Scientist: What is the target, and where does the nanobody sit on it?

Colleague: It is an HPr family phosphocarrier protein from a Eubacteriaceae bacterium. The site is a hydrophobic helical patch bordered by polar loop and strand residues. Every structure and binding effect here is computed, so however plausible, none is a measurement.

Scientist: The target sequence is: MIQQKTRVGVEGGLHGKVASALVELASKCKSEIHIQKEHATINAKSIIGVMILNVKEGDEVLVQIDGIDEAKAMSSILSLLSGEDEVN

The starting nanobody, numbered sequentially rather than by an antibody scheme, is: QVQLVESGGGLVQAGGSLRLSCAVSGRTSNIVYLGWFRQAPGKEREFVATIIEIFDELLYADSVKGRFTISRDTAKNMVFLQMNSLKIEDTALYYCAVEVSPKKSDSVSLSYYAYWGQGTQVTVSS

Predicted starting complex, target first:
Amino acid sequence: MIQQKTRVGVEGGLHGKVASALVELASKCKSEIHIQKEHATINAKSIIGVMILNVKEGDEVLVQIDGIDEAKAMSSILSLLSGEDEVN
Amino acid sequence: QVQLVESGGGLVQAGGSLRLSCAVSGRTSNIVYLGWFRQAPGKEREFVATIIEIFDELLYADSVKGRFTISRDTAKNMVFLQMNSLKIEDTALYYCAVEVSPKKSDSVSLSYYAYWGQGTQVTVSS
């Protein structure tokens, strides 16, 4: 299992299309994926979980991944959260 | 498979109170999140309050902390939102939402399923 802090670079934060894209990406991974902001931890495969975290551009989050594809999943999740990728 | 029926909305003066109710029926054994969201005209749906099952925690949006209280009656499968000190900015269509996790022995990627009610209108006047 691995953990990484990152600052969210996507315009508008984890809402709308970006939230849906994150959930779709996470759901394709075999690993368990959790995101923590402040006092709340949610499952990244859950659209409601991502919405309740209320992540805005510039927020710092902790990404926690545990599974067989954890390294690959972490790379993909961090790329999306940084704002480098367009929504698929 | 999950049905949600909200009630309790209406017109209220600023400073007033309302209590929203949500009846949850159908297959509820794998609930991971349940709570309330709202959408004002021209805005995106936003989080209001939720119960996070796996942590037995209550979480509130900053804009409603100290004014709104979420609760549930597990025996009756009801979720409530007590809204006090209402402001004009609280005017919105309020949605009850539930998300369940599937339980499967299959090693294939598993998706959560979100269910939403049709909403109940809350209108706060000055």
């Amino acid at each position: 299992m691995i953990q990484q802090k990152t600052r969210v670079g996507v315009e508008g934060g984890l809402h709308g299309k970006v939230a849906s894209a994150l959930v779709e990406l996470a759901s394709k991974c075999k690993s368990e994926i959790h995101i923590q902001k402040e006092h709340a931890t949610i499952n990244a495969k859950s659209i409601i979980g991502v919405m309740i975290l209320n992540v805005k551009e510039g927020d710092e989050v902790l990404v926690q991944i545990d599974g067989i594809d954890e390294a690959k999943a972490m790379s993909s999740i961090l790329s999306l959260l940084s704002g480098e990728d367009e929504v698929n | 498979q999950v049905q949600l029926v909200e009630s309790g909305g209406g017109l209220v003066q600023a400073g007033g109170s309302l209590r929203l109710s949500c009846a949850v029926s159908g297959r509820t054994s794998n609930i991971v999140y349940l709570g309330w969201f709202r959408q004002a005209p021209g805005k995106e749906r936003e989080f209001v309050a939720t119960i996070i099952e796996i942590f037995d925690e209550l979480l509130y949006a900053d804009s409603v902390k100290g004014r709104f209280t979420i609760s549930r009656d597990t025996a009756k499968n009801m979720v409530f939102l007590q809204m006090n000190s209402l402001k004009i900015e609280d005017t919105a269509l309020y949605y009850c939402a539930v998300e369940v996790s599937p339980k499967k022995s299959d090693s294939v990627s598993l998706s959560y399923y979100a269910y939403w009610g049709q909403g109940t209108q809350v209108t706060v006047s000055s």

What does Glu99Ser in CDR3 do?

Colleague: It is expected to hurt. Binder Glu99 hydrogen-bonds to target Ser46 and the backbone of Ile47 and Ile48. A carboxylate suits exposed backbone amides at the start of a helix, and serine is probably too short to reach them. The variant has no reliable pose.

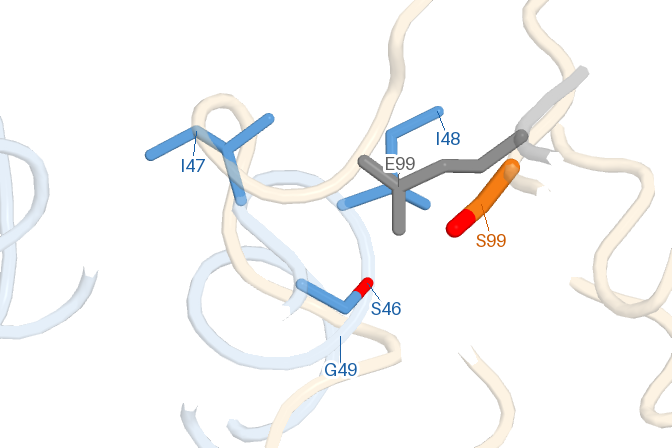
Glu99Ser, laid onto the earlier pose beside target Ser46 to Gly49, with the old side chain gray, the new one orange and target residues blue. Throughout, dashed lines are the polar contacts of just the one model drawn; some don't hold up in repeat predictions, and the text doesn't count them.

Scientist: And Glu99Asn?

Colleague: That too should hurt, again with no dependable pose. Asparagine can hydrogen-bond, but it is shorter than glutamate and neutral, so reach, charge or both may matter.

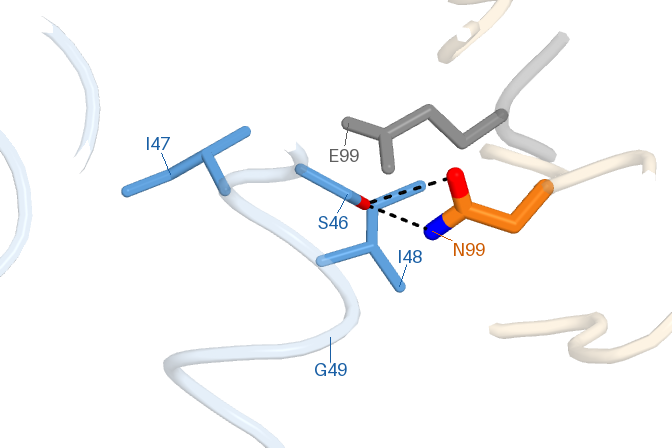
Glu99Asn beside target Ser46, Ile47, Ile48 and Gly49.

Scientist: What about Tyr33Ile+Val98Glu+Glu99Met?

Colleague: The prediction is that it hurts. In the starting design, CDR1 Tyr33 rests against target Ile42, Ile48, Gly49 and Ile52, while Val98 grazes Ile48. The variant's placement is uncertain. Methionine cannot reproduce Glu99's hydrogen bonds, but the three substitutions cannot be judged separately.

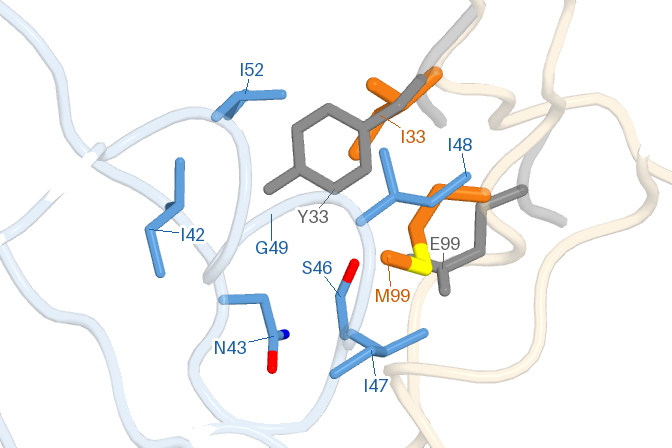
Tyr33Ile and Glu99Met laid onto the earlier pose, near target Ile42, Ser46, Ile48 and Ile52.

Scientist: How does Ser111Val in CDR3 fare?

Colleague: It is expected to make little difference. The serine only brushes target Ser27 and the valine makes no lasting contact, so little seems at stake. The starting design remains the incumbent, meaning the best so far.

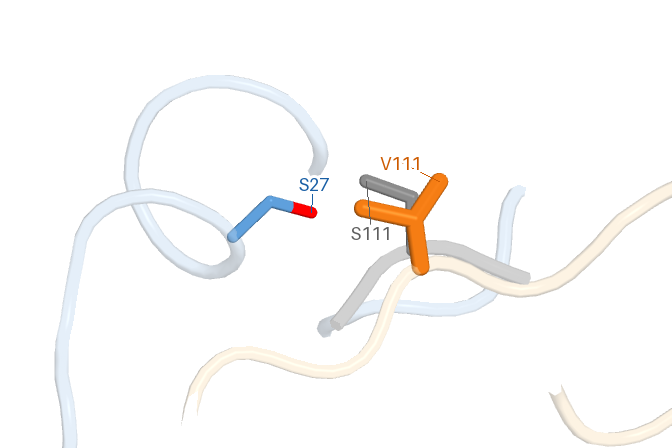
Ser111Val near target Ser27.

Scientist: What happens with Leu34Ile+Val100Arg?

Colleague: This pair is expected to help, and becomes the incumbent. Neither position, in CDR1 and CDR3 respectively, touches the target steadily before or after. Binder Ile52 even loses its packing on target Ile52, as does binder Ala114 on Ile48, so the contacts leave the gain unexplained.

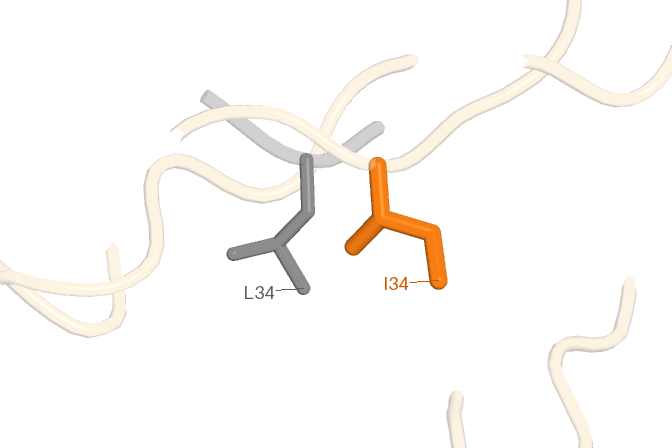
Leu34Ile, with no target residue close enough to draw.

Scientist: And Ile52Asp in the binder's CDR2?

Colleague: It should help, and is carried forward. The isoleucine has already lost steady contact, and aspartate makes none. Elsewhere, binder Ser111 gains a hydrogen bond to target Ser27. A polar residue may suit a position that no longer packs on the target, though that is an inference.

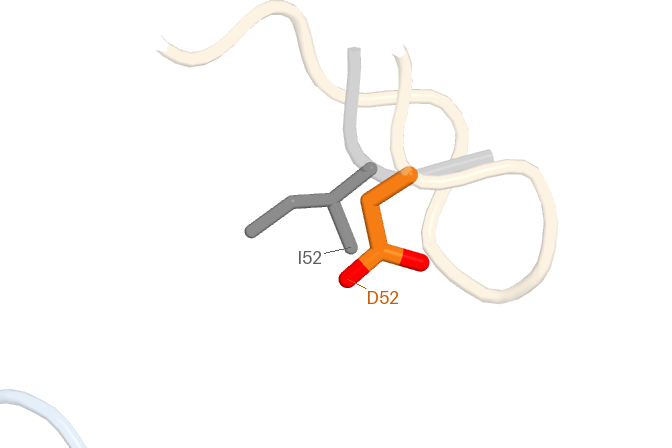
Binder Ile52Asp, with no target residue within drawing range.

Scientist: What comes of Asp56Gly+Val108Asp+Ser109Thr?

Colleague: Together they are expected to help, giving a new incumbent. CDR2 position 56 and CDR3 position 109 lack steady contact either way. Asp108 now skims target Lys30, which the valine does not, so charge attraction may contribute, though no substitution is isolated. The Ser111 bond to Ser27 disappears.

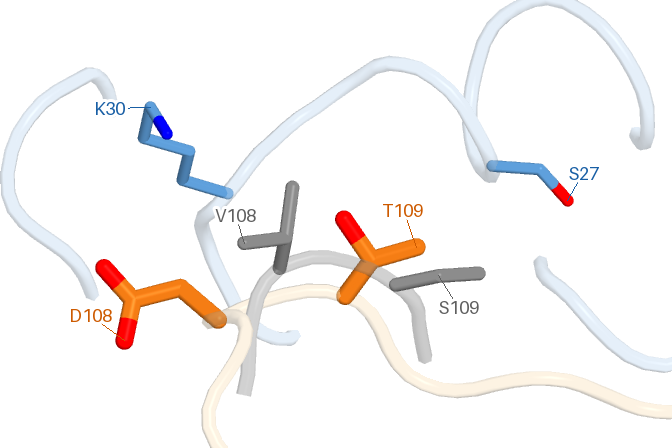
Ser109Thr and Val108Asp near target Ser27 and Lys30.

Scientist: How about Lys103Pro in CDR3?

Colleague: It is predicted to hurt, so lysine stays. Neither residue holds a contact with the target, and proline may constrain the loop unfavorably. Binder Ser111 regains its bond to target Ser27, which shows that this bond alone does not signal a better design.

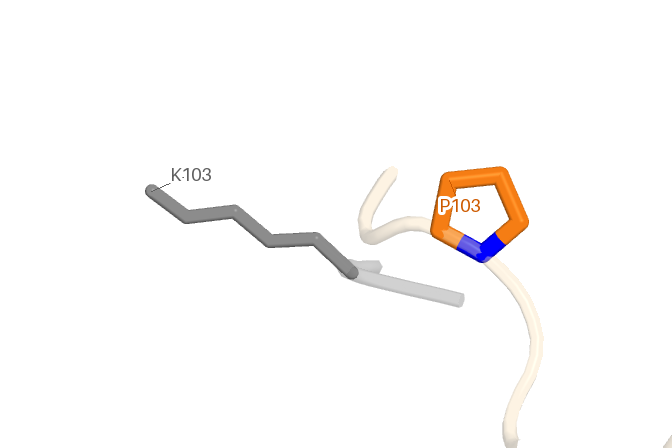
Lys103Pro, with no target residue near enough to show.

Scientist: What does Tyr33Leu+Asp108Phe+Ala114Tyr do?

Colleague: Expect it to hurt badly. In the incumbent, Tyr33 covers target Ile48, Gly49 and Ile52, while Asp108 and Ala114 lightly touch Lys30 and Ile47 respectively. No trustworthy pose emerges for the variant. Losing one ring and adding two at the margins could spoil the fit in several ways.

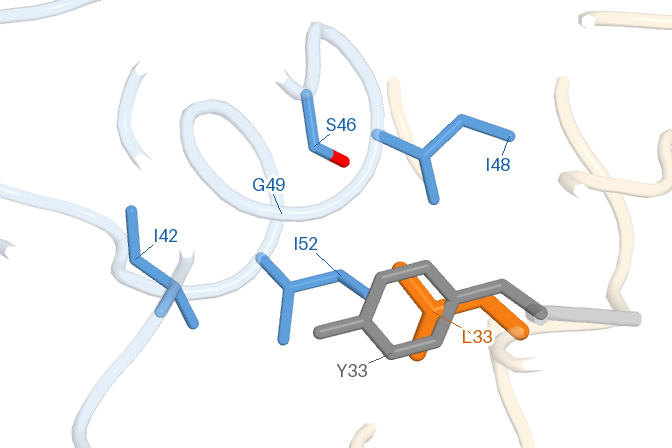
Tyr33Leu beside target Ile42, Ser46, Ile48, Gly49 and Ile52.

Scientist: And Tyr33Lys+Tyr112Arg?

Colleague: This is also expected to hurt greatly. Lys33 keeps only target Ile48. CDR3 Tyr112 hydrogen-bonds to target Asn43 and lies against Asn43, Lys45 and Ser46, whereas arginine merely grazes them. Binder Leu59 loses target Ile52, and Glu99 loses its bond to the Ile47 backbone. Flexible positive side chains seem poor replacements for rings beside a hydrophobic patch and a lysine.

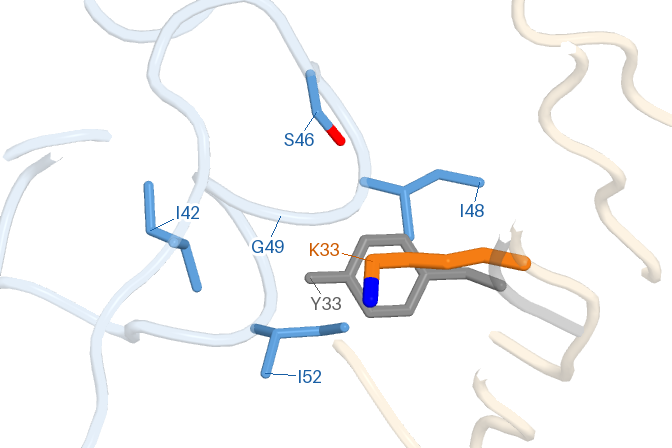
Tyr33Lys beside target Ile42, Ser46, Ile48, Gly49 and Ile52.

Scientist: What about Asp108Ile+Thr109Ser?

Colleague: The pair should hurt. Ile108 packs against target Lys30 and Ser109 hydrogen-bonds to the Cys29 backbone, both closer contacts than the incumbent makes there. However, binder Tyr112 stops packing on target Lys45. That loss, or removing the negative charge near Lys30, may outweigh the additions.

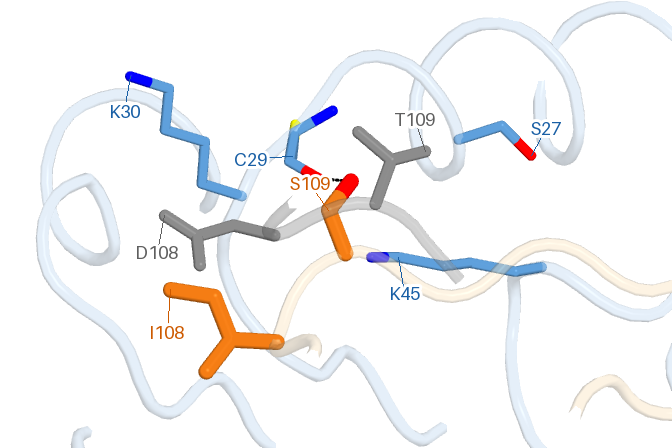
Thr109Ser and Asp108Ile near target Ser27, Cys29, Lys30 and Lys45.

Scientist: How does Pro102Thr in CDR3 turn out?

Colleague: It is expected to help, and joins the incumbent. Neither residue contacts the target steadily, but binder Thr109 now rests on target Glu32, and framework Trp116 on Ile48. Removing proline's backbone restriction may let the loop settle better.

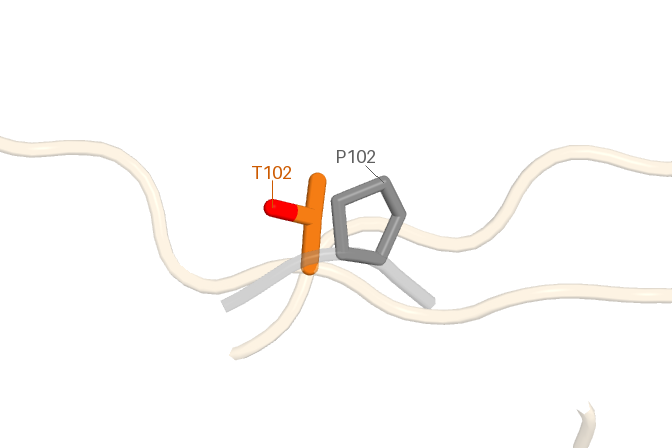
Pro102Thr, with no target residue close enough to appear.

Scientist: And Leu59Glu+Tyr112Lys+Ala114Ser?

Colleague: It is predicted to hurt severely. In the incumbent, CDR2 Leu59 leans on target Ile52, Tyr112 bonds to Asn43, and Ala114 brushes Ile47 and Ile48. The variant cannot be placed with confidence. Putting polar groups beside isoleucines and a lysine beside target Lys45 could each be costly.

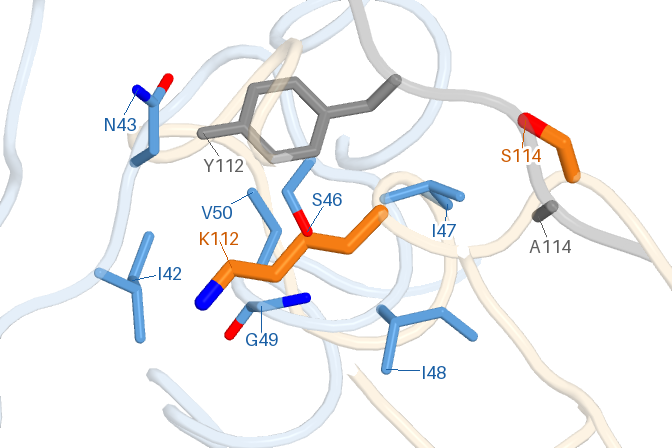
Tyr112Lys and Ala114Ser laid onto the earlier pose, near target Asn43, Ser46, Ile47 and Ile48.

Scientist: What happens with Thr50Val+Glu99Ile+Tyr112Gln?

Colleague: These should hurt a great deal, and no reliable pose is found. CDR2 Thr50 sits against target Ile52, and valine is similar in shape. The likelier trouble is replacing both Glu99 and Tyr112, which supply the hydrogen bonds around target Asn43 and Ser46.

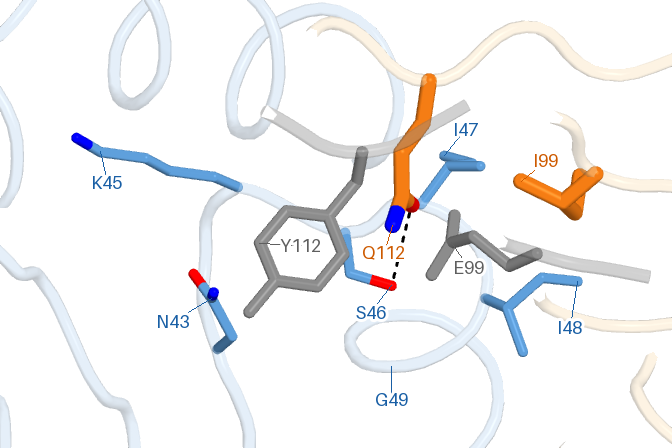
Glu99Ile and Tyr112Gln beside target Asn43, Lys45, Ser46, Ile47 and Ile48.

Scientist: How about Tyr33Leu+Leu110Phe?

Colleague: It is expected to hurt heavily. CDR3 position 110 only skims target Glu32 and Lys45 with either residue. Leu33 keeps target Ile48 but loses Gly49 and Ile52. Binder Thr50 and Leu59 also lose target Ile52, and Glu99 its bond to the Ile47 backbone. Tyrosine's broad ring may hold the neighboring contacts in position.

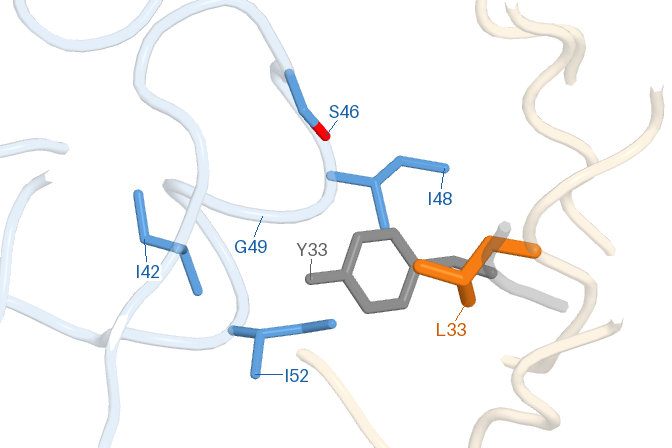
Tyr33Leu near target Ile42, Ser46, Ile48, Gly49 and Ile52.

Scientist: And Tyr33Val+Thr50Ile?

Colleague: Again the pair should hurt greatly. Val33 reaches only target Ile48, while Ile50 packs on target Ile52 as threonine does. Binder Ala114 gains packing on Ile48, but Leu59 loses target Ile52. A larger residue at 50 apparently cannot make up for the missing ring.

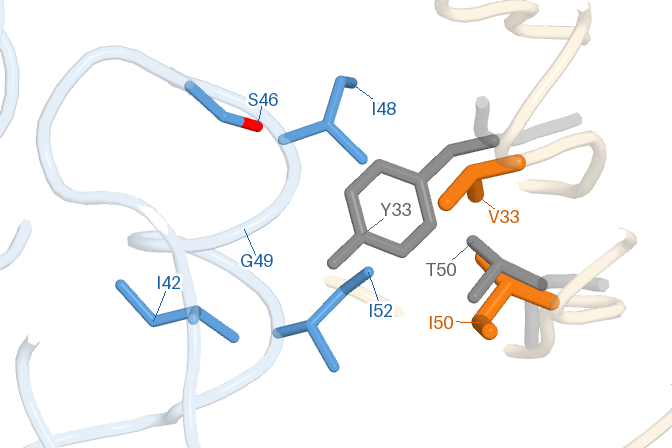
Tyr33Val and Thr50Ile beside target Ile42, Ser46, Ile48, Gly49 and Ile52.

Scientist: Which design is best overall?

Colleague: The one carrying Leu34Ile+Ile52Asp+Asp56Gly+Val100Arg+Pro102Thr+Val108Asp+Ser109Thr. It is predicted to be far better than the start, with moderate confidence in its interface.

Its sequence is: QVQLVESGGGLVQAGGSLRLSCAVSGRTSNIVYIGWFRQAPGKEREFVATIDEIFGELLYADSVKGRFTISRDTAKNMVFLQMNSLKIEDTALYYCAVERSTKKSDSDTLSYYAYWGQGTQVTVSS

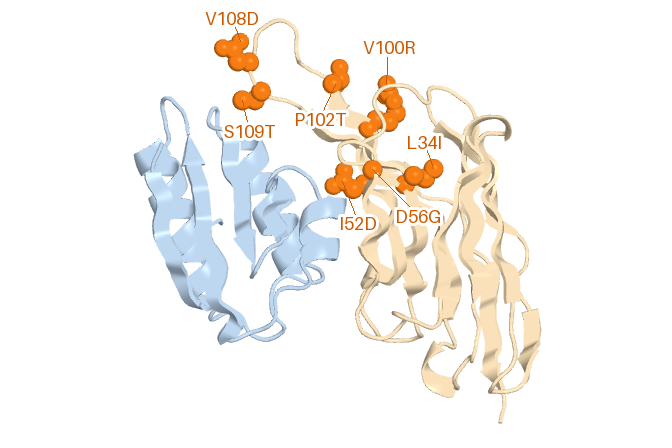
The final complex, with the target pale blue, the binder pale orange and side chains that differ from the start as orange spheres.

Scientist: So what does this target want from a binder?

Colleague: The predictions favor hydrophobic cover for target Ile48, Met51 and Ile52. Binder Tyr33 spans Ile48, Gly49 and Ile52, while framework Phe37 and Trp116 meet Ile48 and Met51. Binder Arg45 also rests on Met51, and Phe47, Thr50 and Leu59 surround target Ile52.

At the polar edge, they favor glutamate at binder position 99 for target Ser46 and the Ile47 and Ile48 backbone, and tyrosine at 112 for Asn43, Lys45 and Ser46. Glu99 has the most direct support, from single substitutions. Every variant replacing either tyrosine is expected to hurt, although each carries other changes.

Avoid shorter neutral residues at 99, aliphatic or positive replacements for those tyrosines, and proline at 103. The predicted gains come from positions with little direct contact, including aspartate at binder position 52 and threonine at 102, so the predictions favor preserving the central contacts while adjusting the loops around them.